# Reading the interface of a YjeI minibinder

Our starting design is an 81-residue helical minibinder that lays its third helix and its N-terminal loop against YjeI, an uncharacterized protein from Escherichia coli.

Target sequence: NELSAAGQSVRIVDEQPGAECQLIGTATGKQSNWLSGQHGEEGGSMRGAANDLRNQAAAMGGNVIYGISSPSQGMLSSFVPTDSQIIGQVYKCPN

Starting design: HHDRGLTAEEVVSALKNGYRRVRAEGRPLSEDELRREMAKYAAEEVARERGLSRNEYDFVKSIFYSILKQNPALFEYLINN

Modelled complex:
């Protein structure tokens, strides 16, 4: 999944956004593309999964994503879920 | 090639290597601090191997931390073996 022009302005951060930011919702990646085993070598894409989430955040009017997780993860060896979702909290921050 | 996803083996290996780096530092850490440091070092390894941007690194780091937090059996396996 390619990063859209709007998605290019969305940042992923590892600290909770400050009080100047407004939490506007949750973005969901419906494809579990960050693992190659679910789509073969070309089906999986680390960058594509990140781009999809950023594009969704932009479509919601956000510019920051915090708290990205994969809540449907089990054991990763032979018990990796085939339908892993990626979610993140979308914020609108000034500038 | 560098854009392919991670296999489960690659994820487990990166997290194990992250634990080894934390252990080599010898600092006492809470379990959650240990999870965060393991995720940090593991994501650094993946970012180096794949040429990830800062946003892509933060994406991977967040995913790795969530895996360790949501899978206590995996976490315990990694720190005890």
């Amino acid at each position: 999944n390619e990063l859209s022009a709007a998605g290019q302005s969305v940042r992923i951060v590892d600290e909770q956004p400050g009080a100047e930011c407004q939490l506007i919702g949750t973005a969901t990646g419906k494809q579990s593309n960050w693992l190659s085993g679910q789509h073969g070598e070309e089906g999986g894409s680390m960058r594509g999964a990140a781009n999809d989430l950023r594009n969704q955040a932009a479509a919601m009017g956000g510019n920051v994503i915090y708290g990205i997780s994969s809540p449907s993860q089990g054991m990763l060896s032979s018990f990796v879920p085939t339908d892993s979702q990626i979610i993140g909290q979308v914020y609108k921050c000034p500038n | 090639h560098h854009d392919r996803g991670l296999t489960a083996e690659e994820v487990v290996s990166a997290l194990k290597n992250g634990y080894r780096r934390v252990r080599a530092e010898g600092r006492p850490l809470s379990e959650d601090e240990l999870r965060r440091e393991m995720a940090k070092y593991a994501a650094e390894e993946v970012a180096r191997e794949r040429g990830l941007s800062r946003n892509e690194y933060d994406f991977v780091k967040s995913i790795f931390y969530s895996i360790l937090k949501q899978n206590p059996a995996l976490f315990e396996y990694l720190i005890n073996n």

On the binder's helix 3, Phe59 and Ile63 face a hydrophobic patch that includes target Trp34, Ile68 and Ile86. Nearby polar side chains meet target Asp14, Arg47 and Arg54, while the loop forms backbone hydrogen bonds with target Trp34, Ser36 and Met46.

Every structure and change in binding here is computed, not measured. Each variant is made from the working design, the best so far, and compared with it. Residues belong to the binder unless marked as the target's.

## Helix 3 and the N-terminal loop

Does Asn55Arg help, hurt or make no difference? It is predicted to hurt badly. Asn55, early in helix 3, hydrogen-bonds to the backbone of target Ile12 and rests against target Arg54. With arginine, the binder cannot be placed reliably, plausibly because target Arg11 and Arg54 repel the added positive charge.

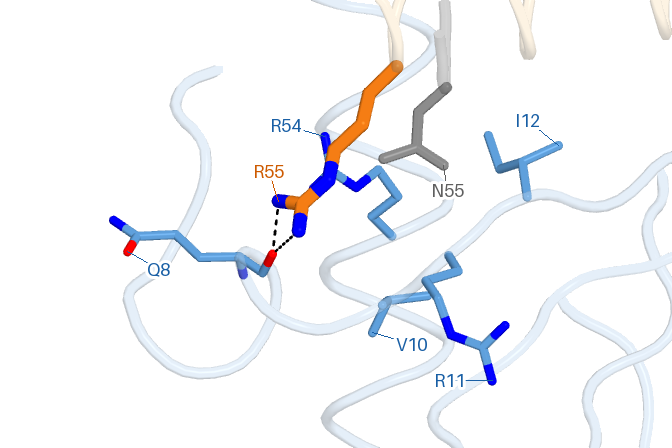
Asn55Arg, with the old side chain gray, the new one orange, and target residues including Arg11, Ile12 and Arg54 blue. Dashes in these pictures mark polar contacts in a single prediction; the description keeps to bonds found in a majority of the models.

If we make Leu6Tyr, do we lose affinity? Yes, predicted affinity falls. Tyrosine keeps leucine's backbone bonds to target Trp34 and Ser36 and its contact with target Met46. Asp3, however, loses hydrogen bonds to target Ser45 and Arg47, so the cost may be indirect.

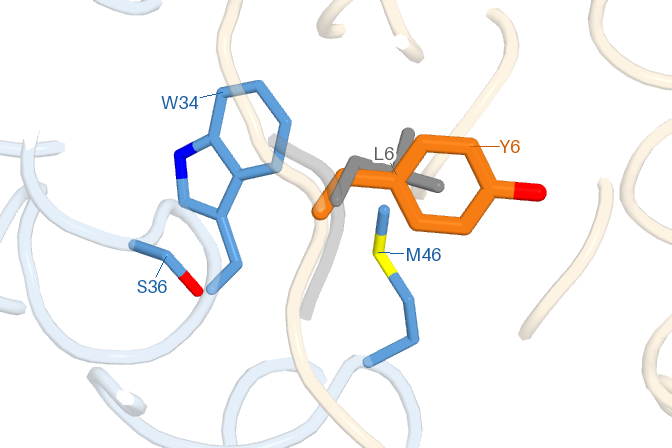
Leu6Tyr beside target Trp34, Ser36 and Met46.

What's the likely effect of Asp3Asn + Leu6Asn + Val12Leu? A loss in predicted binding. Beforehand, Asp3 holds target Ser45 through Arg47, Leu6 lies against target Met46, and Val12 in helix 1 grazes target Leu76. Afterward, the pose is too uncertain to interpret.

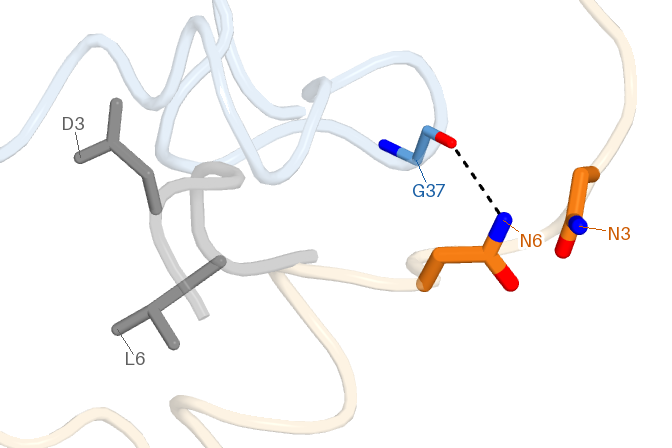
Leu6Asn and Asp3Asn near target Gly37, with the old binder laid onto the new pose.

How would you rate Asp3Asn + Glu56Tyr + Leu74Trp? Neutral, by prediction. Asn3 preserves the loop's hydrogen bonding, and Trp74 in helix 4 inherits the contact with target Leu76. Tyr56 gives up a salt bridge to target Arg47 but hydrogen-bonds to target Asn51 and Arg54, perhaps an even trade.

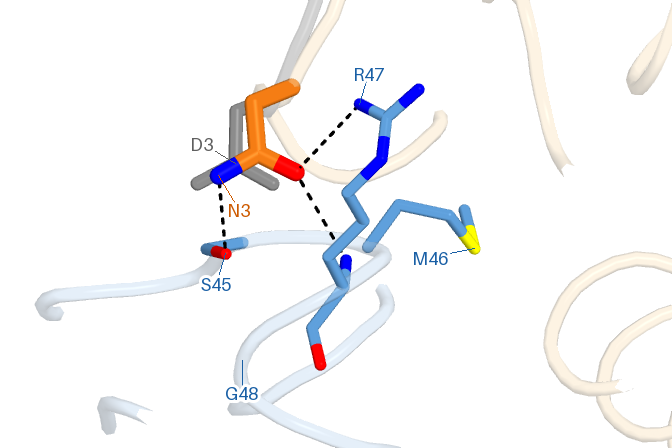
Asp3Asn beside target Ser45, Met46 and Arg47.

Does Leu6Asn + Val12Ile + Ser62Ile cost us affinity? Yes, computed affinity falls steeply. Leu6 and Ser62 normally meet target Met46 and Ile68 respectively, but this variant has no dependable pose. Both variants carrying Asn6 behave this way, hinting that a small polar residue suits that spot poorly, though neither isolates it.

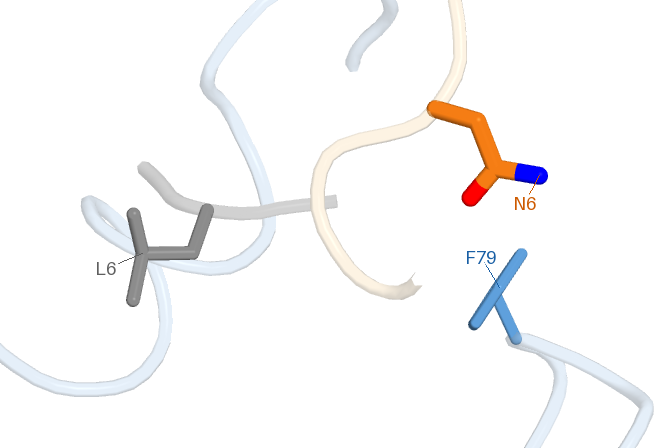
Leu6Asn near target Phe79, with the old binder superimposed on the new pose.

## Along helix 3

What should we expect from Gln70Val? A gain in predicted binding, so Val70 enters the working design. At the helix's far end, glutamine skims target Ser69 through Ser72, and valine only brushes target Ser70 and Gln73. Phe59 exchanges target Ile12 for target Leu53, but the contacts offer no clear explanation.

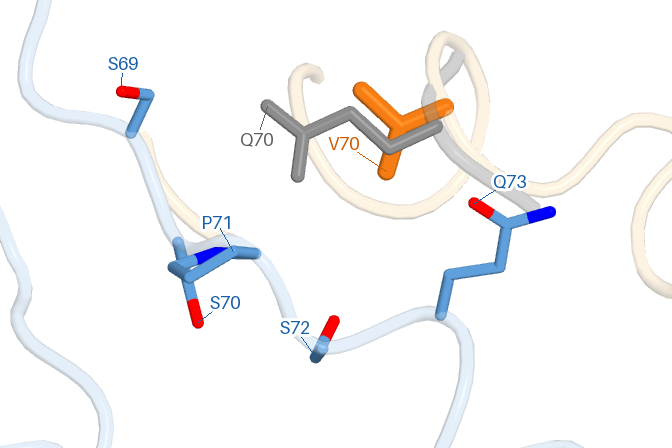
Gln70Val alongside target Ser69 through Gln73.

Is Leu34Lys + Ser62His + Val70Gln helpful, harmful or neutral? Very harmful, as modelled. Position 34 has no lasting target contact, and position 70 stays peripheral. His62 reaches beyond target Ile68 to target Val13, Asp14 and Tyr66, while Asp3 loses contacts with target Ser45 and Arg47. New contacts in one place need not improve the whole.

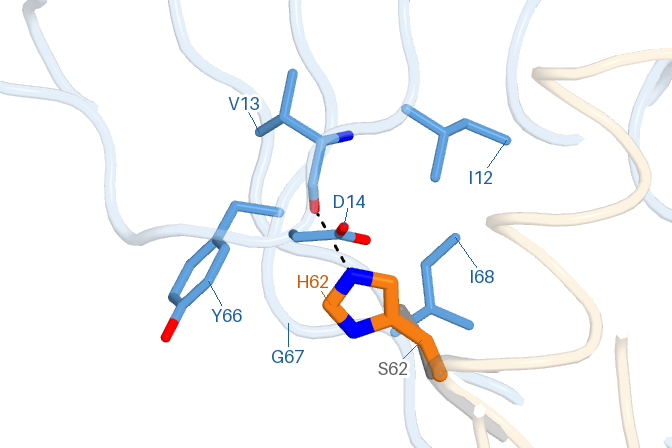
Ser62His among target Val13, Asp14, Tyr66 and Ile68.

If we make Asn55Asp + Asp58Ser + Val70Gln, do we lose affinity? No, we are predicted to gain it. Asp55 keeps the bond to target Ile12's backbone and adds salt bridges to target Arg11 and Arg54. Ser58 replaces a negative charge near target Asp14 with hydrogen bonds to that residue and to target Ile12's backbone. Better charge matching is the likely reason, though neither mutation is tested alone. All three carry forward, returning the lightly engaged position 70 to glutamine.

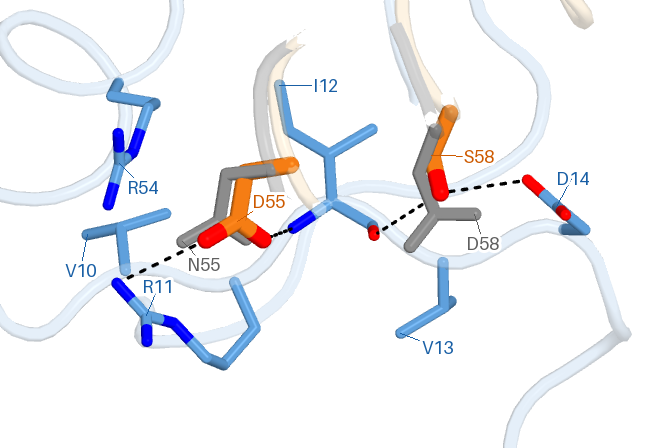
Asn55Asp and Asp58Ser with target Arg11, Ile12, Asp14 and Arg54.

## The hydrophobic patch

What's the likely effect of Phe59Val? A large loss in predicted binding. The ring nestles among target Trp34, Met46, Ala49, Ala50, Leu53, Ile68 and Ile86. Valine is presumably too short to fill that pocket, and no trustworthy pose emerges.

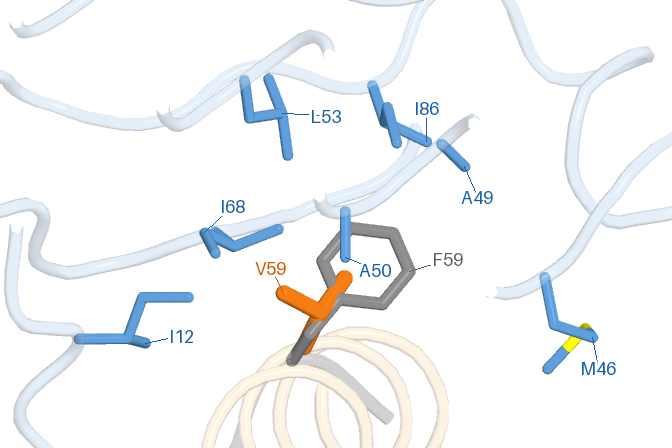
Phe59Val amid target Met46, Ala49, Ala50, Leu53, Ile68 and Ile86.

Does Ile63Met help or hurt? Neither: computed binding is about the same, and Ile63 stays. Methionine retains target Trp34 and Ile86 but lets go of target Ile68, suggesting some latitude in hydrophobic shape here.

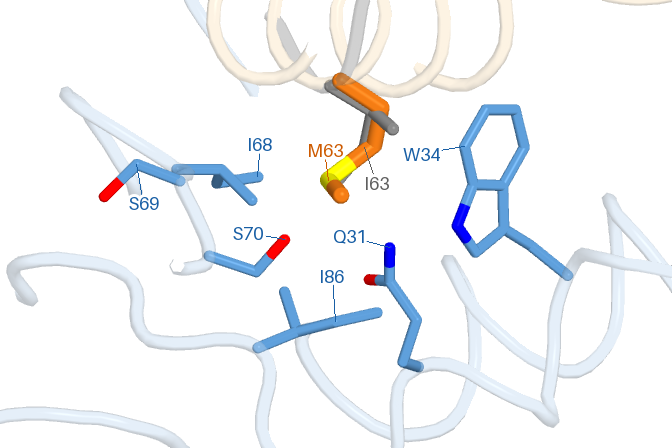
Ile63Met beside target Trp34, Ile68 and Ile86.

## The surrounding loops and helices

Do we lose affinity with Arg54Tyr + Glu56Gln + Asn71Leu? Yes, predicted affinity drops sharply. Tyr54 gains only a glancing contact, while Leu71 settles against target Gln73 and Leu76, where asparagine had grazed target Ser72. Gln56 loses the salt bridge to target Arg47, but so does the earlier, neutral Tyr56 variant, so that is an incomplete explanation.

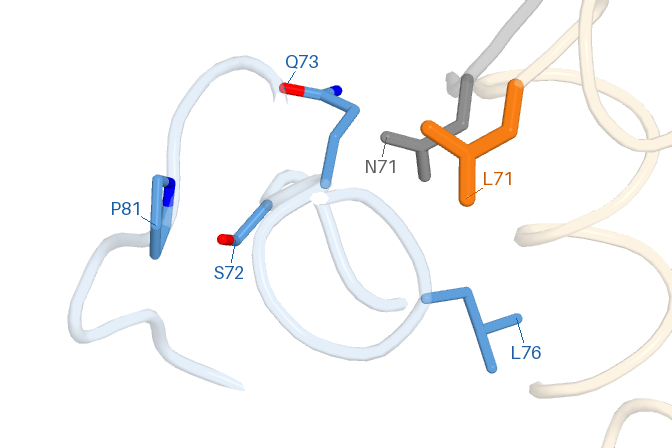
Asn71Leu near target Ser72, Gln73 and Leu76.

What might Asp55Asn + Ser58Tyr + Ser62Tyr do? It probably weakens binding, though this prediction is uncertain. Tyr62 spreads from target Ile68 onto neighbors including target Val13 and Gly67. Meanwhile, position 55 loses its salt bridges and position 58 its hydrogen bonds, which may outweigh the added packing.

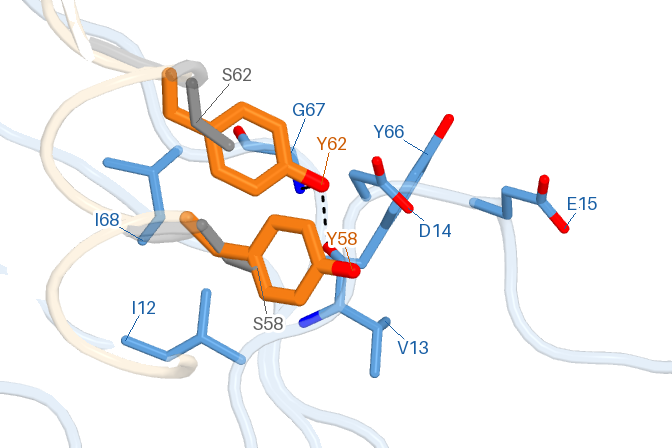
Ser62Tyr and Ser58Tyr with target Ile12, Val13, Asp14, Tyr66 and Ile68.

How does Asp3Tyr + Ile63Ser + Gln70Tyr rate? It is predicted to hurt greatly. Tyr3 forfeits a salt bridge to target Arg47, and Ser63 keeps target Trp34 but no longer reaches target Ile68 or Ile86. Either loss could matter, despite Tyr70's closer contact with target Ser70 and Pro71.

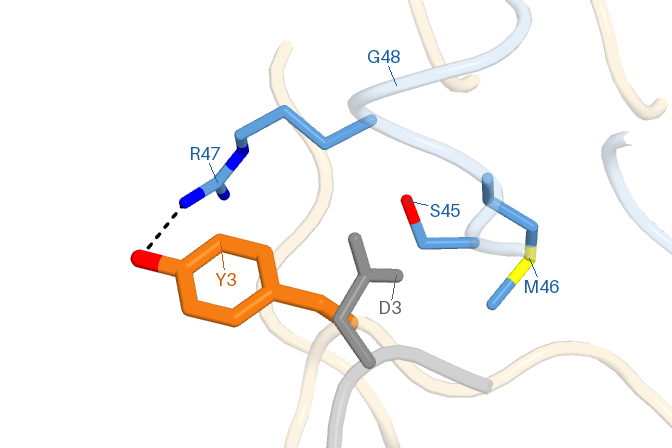
Asp3Tyr beside target Ser45, Met46 and Arg47.

If we make Asp3Tyr + Leu74Phe + Tyr77Leu, does affinity fall? Yes, modelled affinity falls. In helix 4, position 74 switches from target Phe79 to target Leu76, and position 77 loses its faint contact. As in the previous variant, target Arg47 loses its salt bridge to Asp3 and its bonds to the binder's backbone at Arg50 and Gly51, making the shared Tyr3 a suspect.

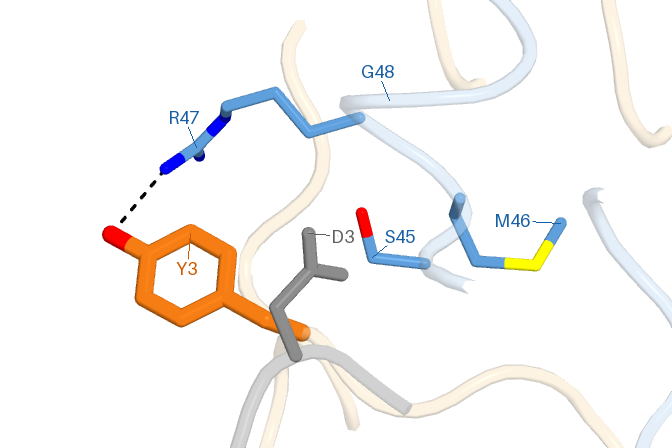
Asp3Tyr with target Ser45 through Gly48.

What's the likely effect of Arg4Ser + Leu6Tyr + Phe59Met? No real change in predicted binding, so the working design stands. Position 4 stays marginal, and Met59 still reaches target Met46, Ala49, Ala50 and Ile68, suggesting that a long hydrophobic chain can stand in for the ring. Tyr6 loses its backbone bonds and Asp3 its salt bridge, but Gly5 gains a backbone bond to target Gly37, perhaps compensating.

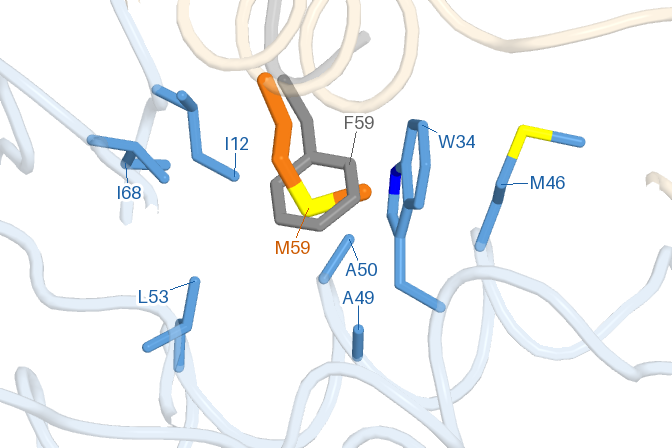
Phe59Met among target Ile12, Met46, Ala49, Ala50 and Ile68.

Does Glu44Leu + Lys61Leu + Asn71Asp help, hurt or change nothing? It is predicted to help greatly, and all three join the working design. Position 44 in helix 2 has no lasting target contact either way. Leu61 still touches target Asp14 but loses lysine's salt bridge, and position 71 only skims the region around target Ser72. Ala8 and Val11 newly meet target Met75, yet the mutated residues' own contacts do not explain the gain.

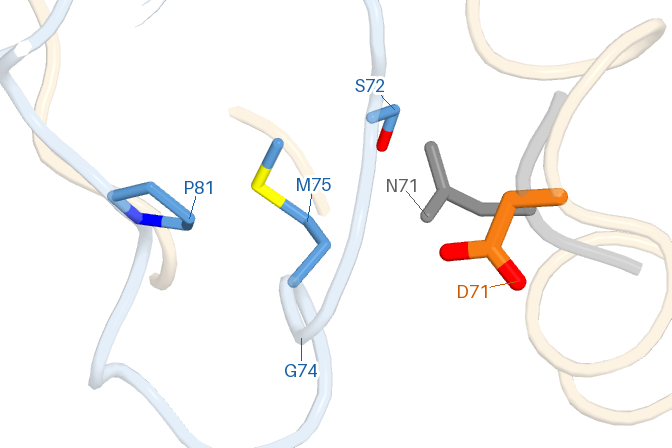
Asn71Asp near target Ser72, Gly74 and Met75.

Would Thr7Ser + Asp55Asn + Asp71Asn cost affinity? Yes, a great deal, by prediction. Position 7 keeps its light touch on target Leu35 and Ser36, and Asn71 gains a bond to target Gly74's backbone. Asn55 surrenders the salt bridges to target Arg11 and Arg54, a plausible cause that fits the other variants at this position.

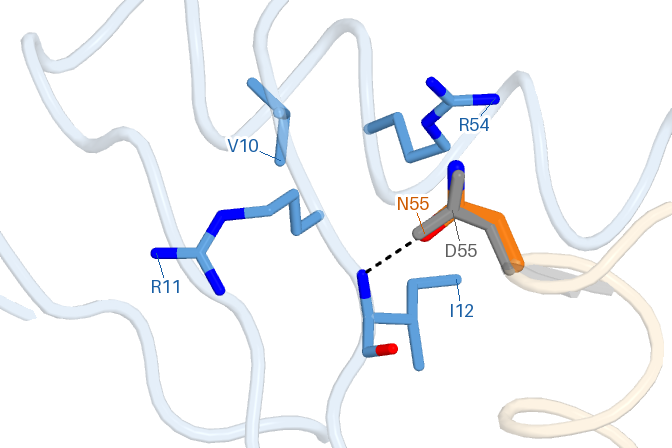
Asp55Asn beside target Arg11, Ile12 and Arg54.

## The whole interface

The best design overall carries Glu44Leu + Asn55Asp + Asp58Ser + Lys61Leu + Asn71Asp. Its interface is confidently modelled, and its predicted binding is far better than the starting design's.

Final sequence: HHDRGLTAEEVVSALKNGYRRVRAEGRPLSEDELRREMAKYAALEVARERGLSRDEYSFVLSIFYSILKQDPALFEYLINN

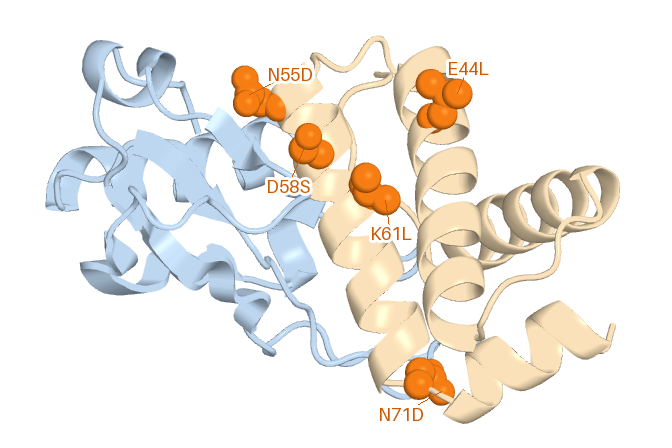
The final complex, with the target pale blue, the binder pale orange, and side chains that differ from the start as orange spheres.

So what does YjeI want from a binder? The predictions favor a large hydrophobic residue at position 59, supported by isoleucine or methionine at 63. Beside this core, they favor aspartate at 55, facing target Arg11 and Arg54, together with a small, uncharged hydrogen-bonding residue at 58 near target Asp14. They generally favor keeping Asp3 and Leu6, which hold the loop against target Trp34, Ser36 and Ser45 through Arg47. Leu44, Leu61 and Asp71 are favored as a set, for unclear reasons.

The predictions argue most directly against arginine at 55, valine at 59 and, on its own, tyrosine at 6. On the weaker evidence of combined mutations, they also discourage tyrosine at 3, asparagine at 6, serine at 63 and bulky residues at 62, even where these add contacts.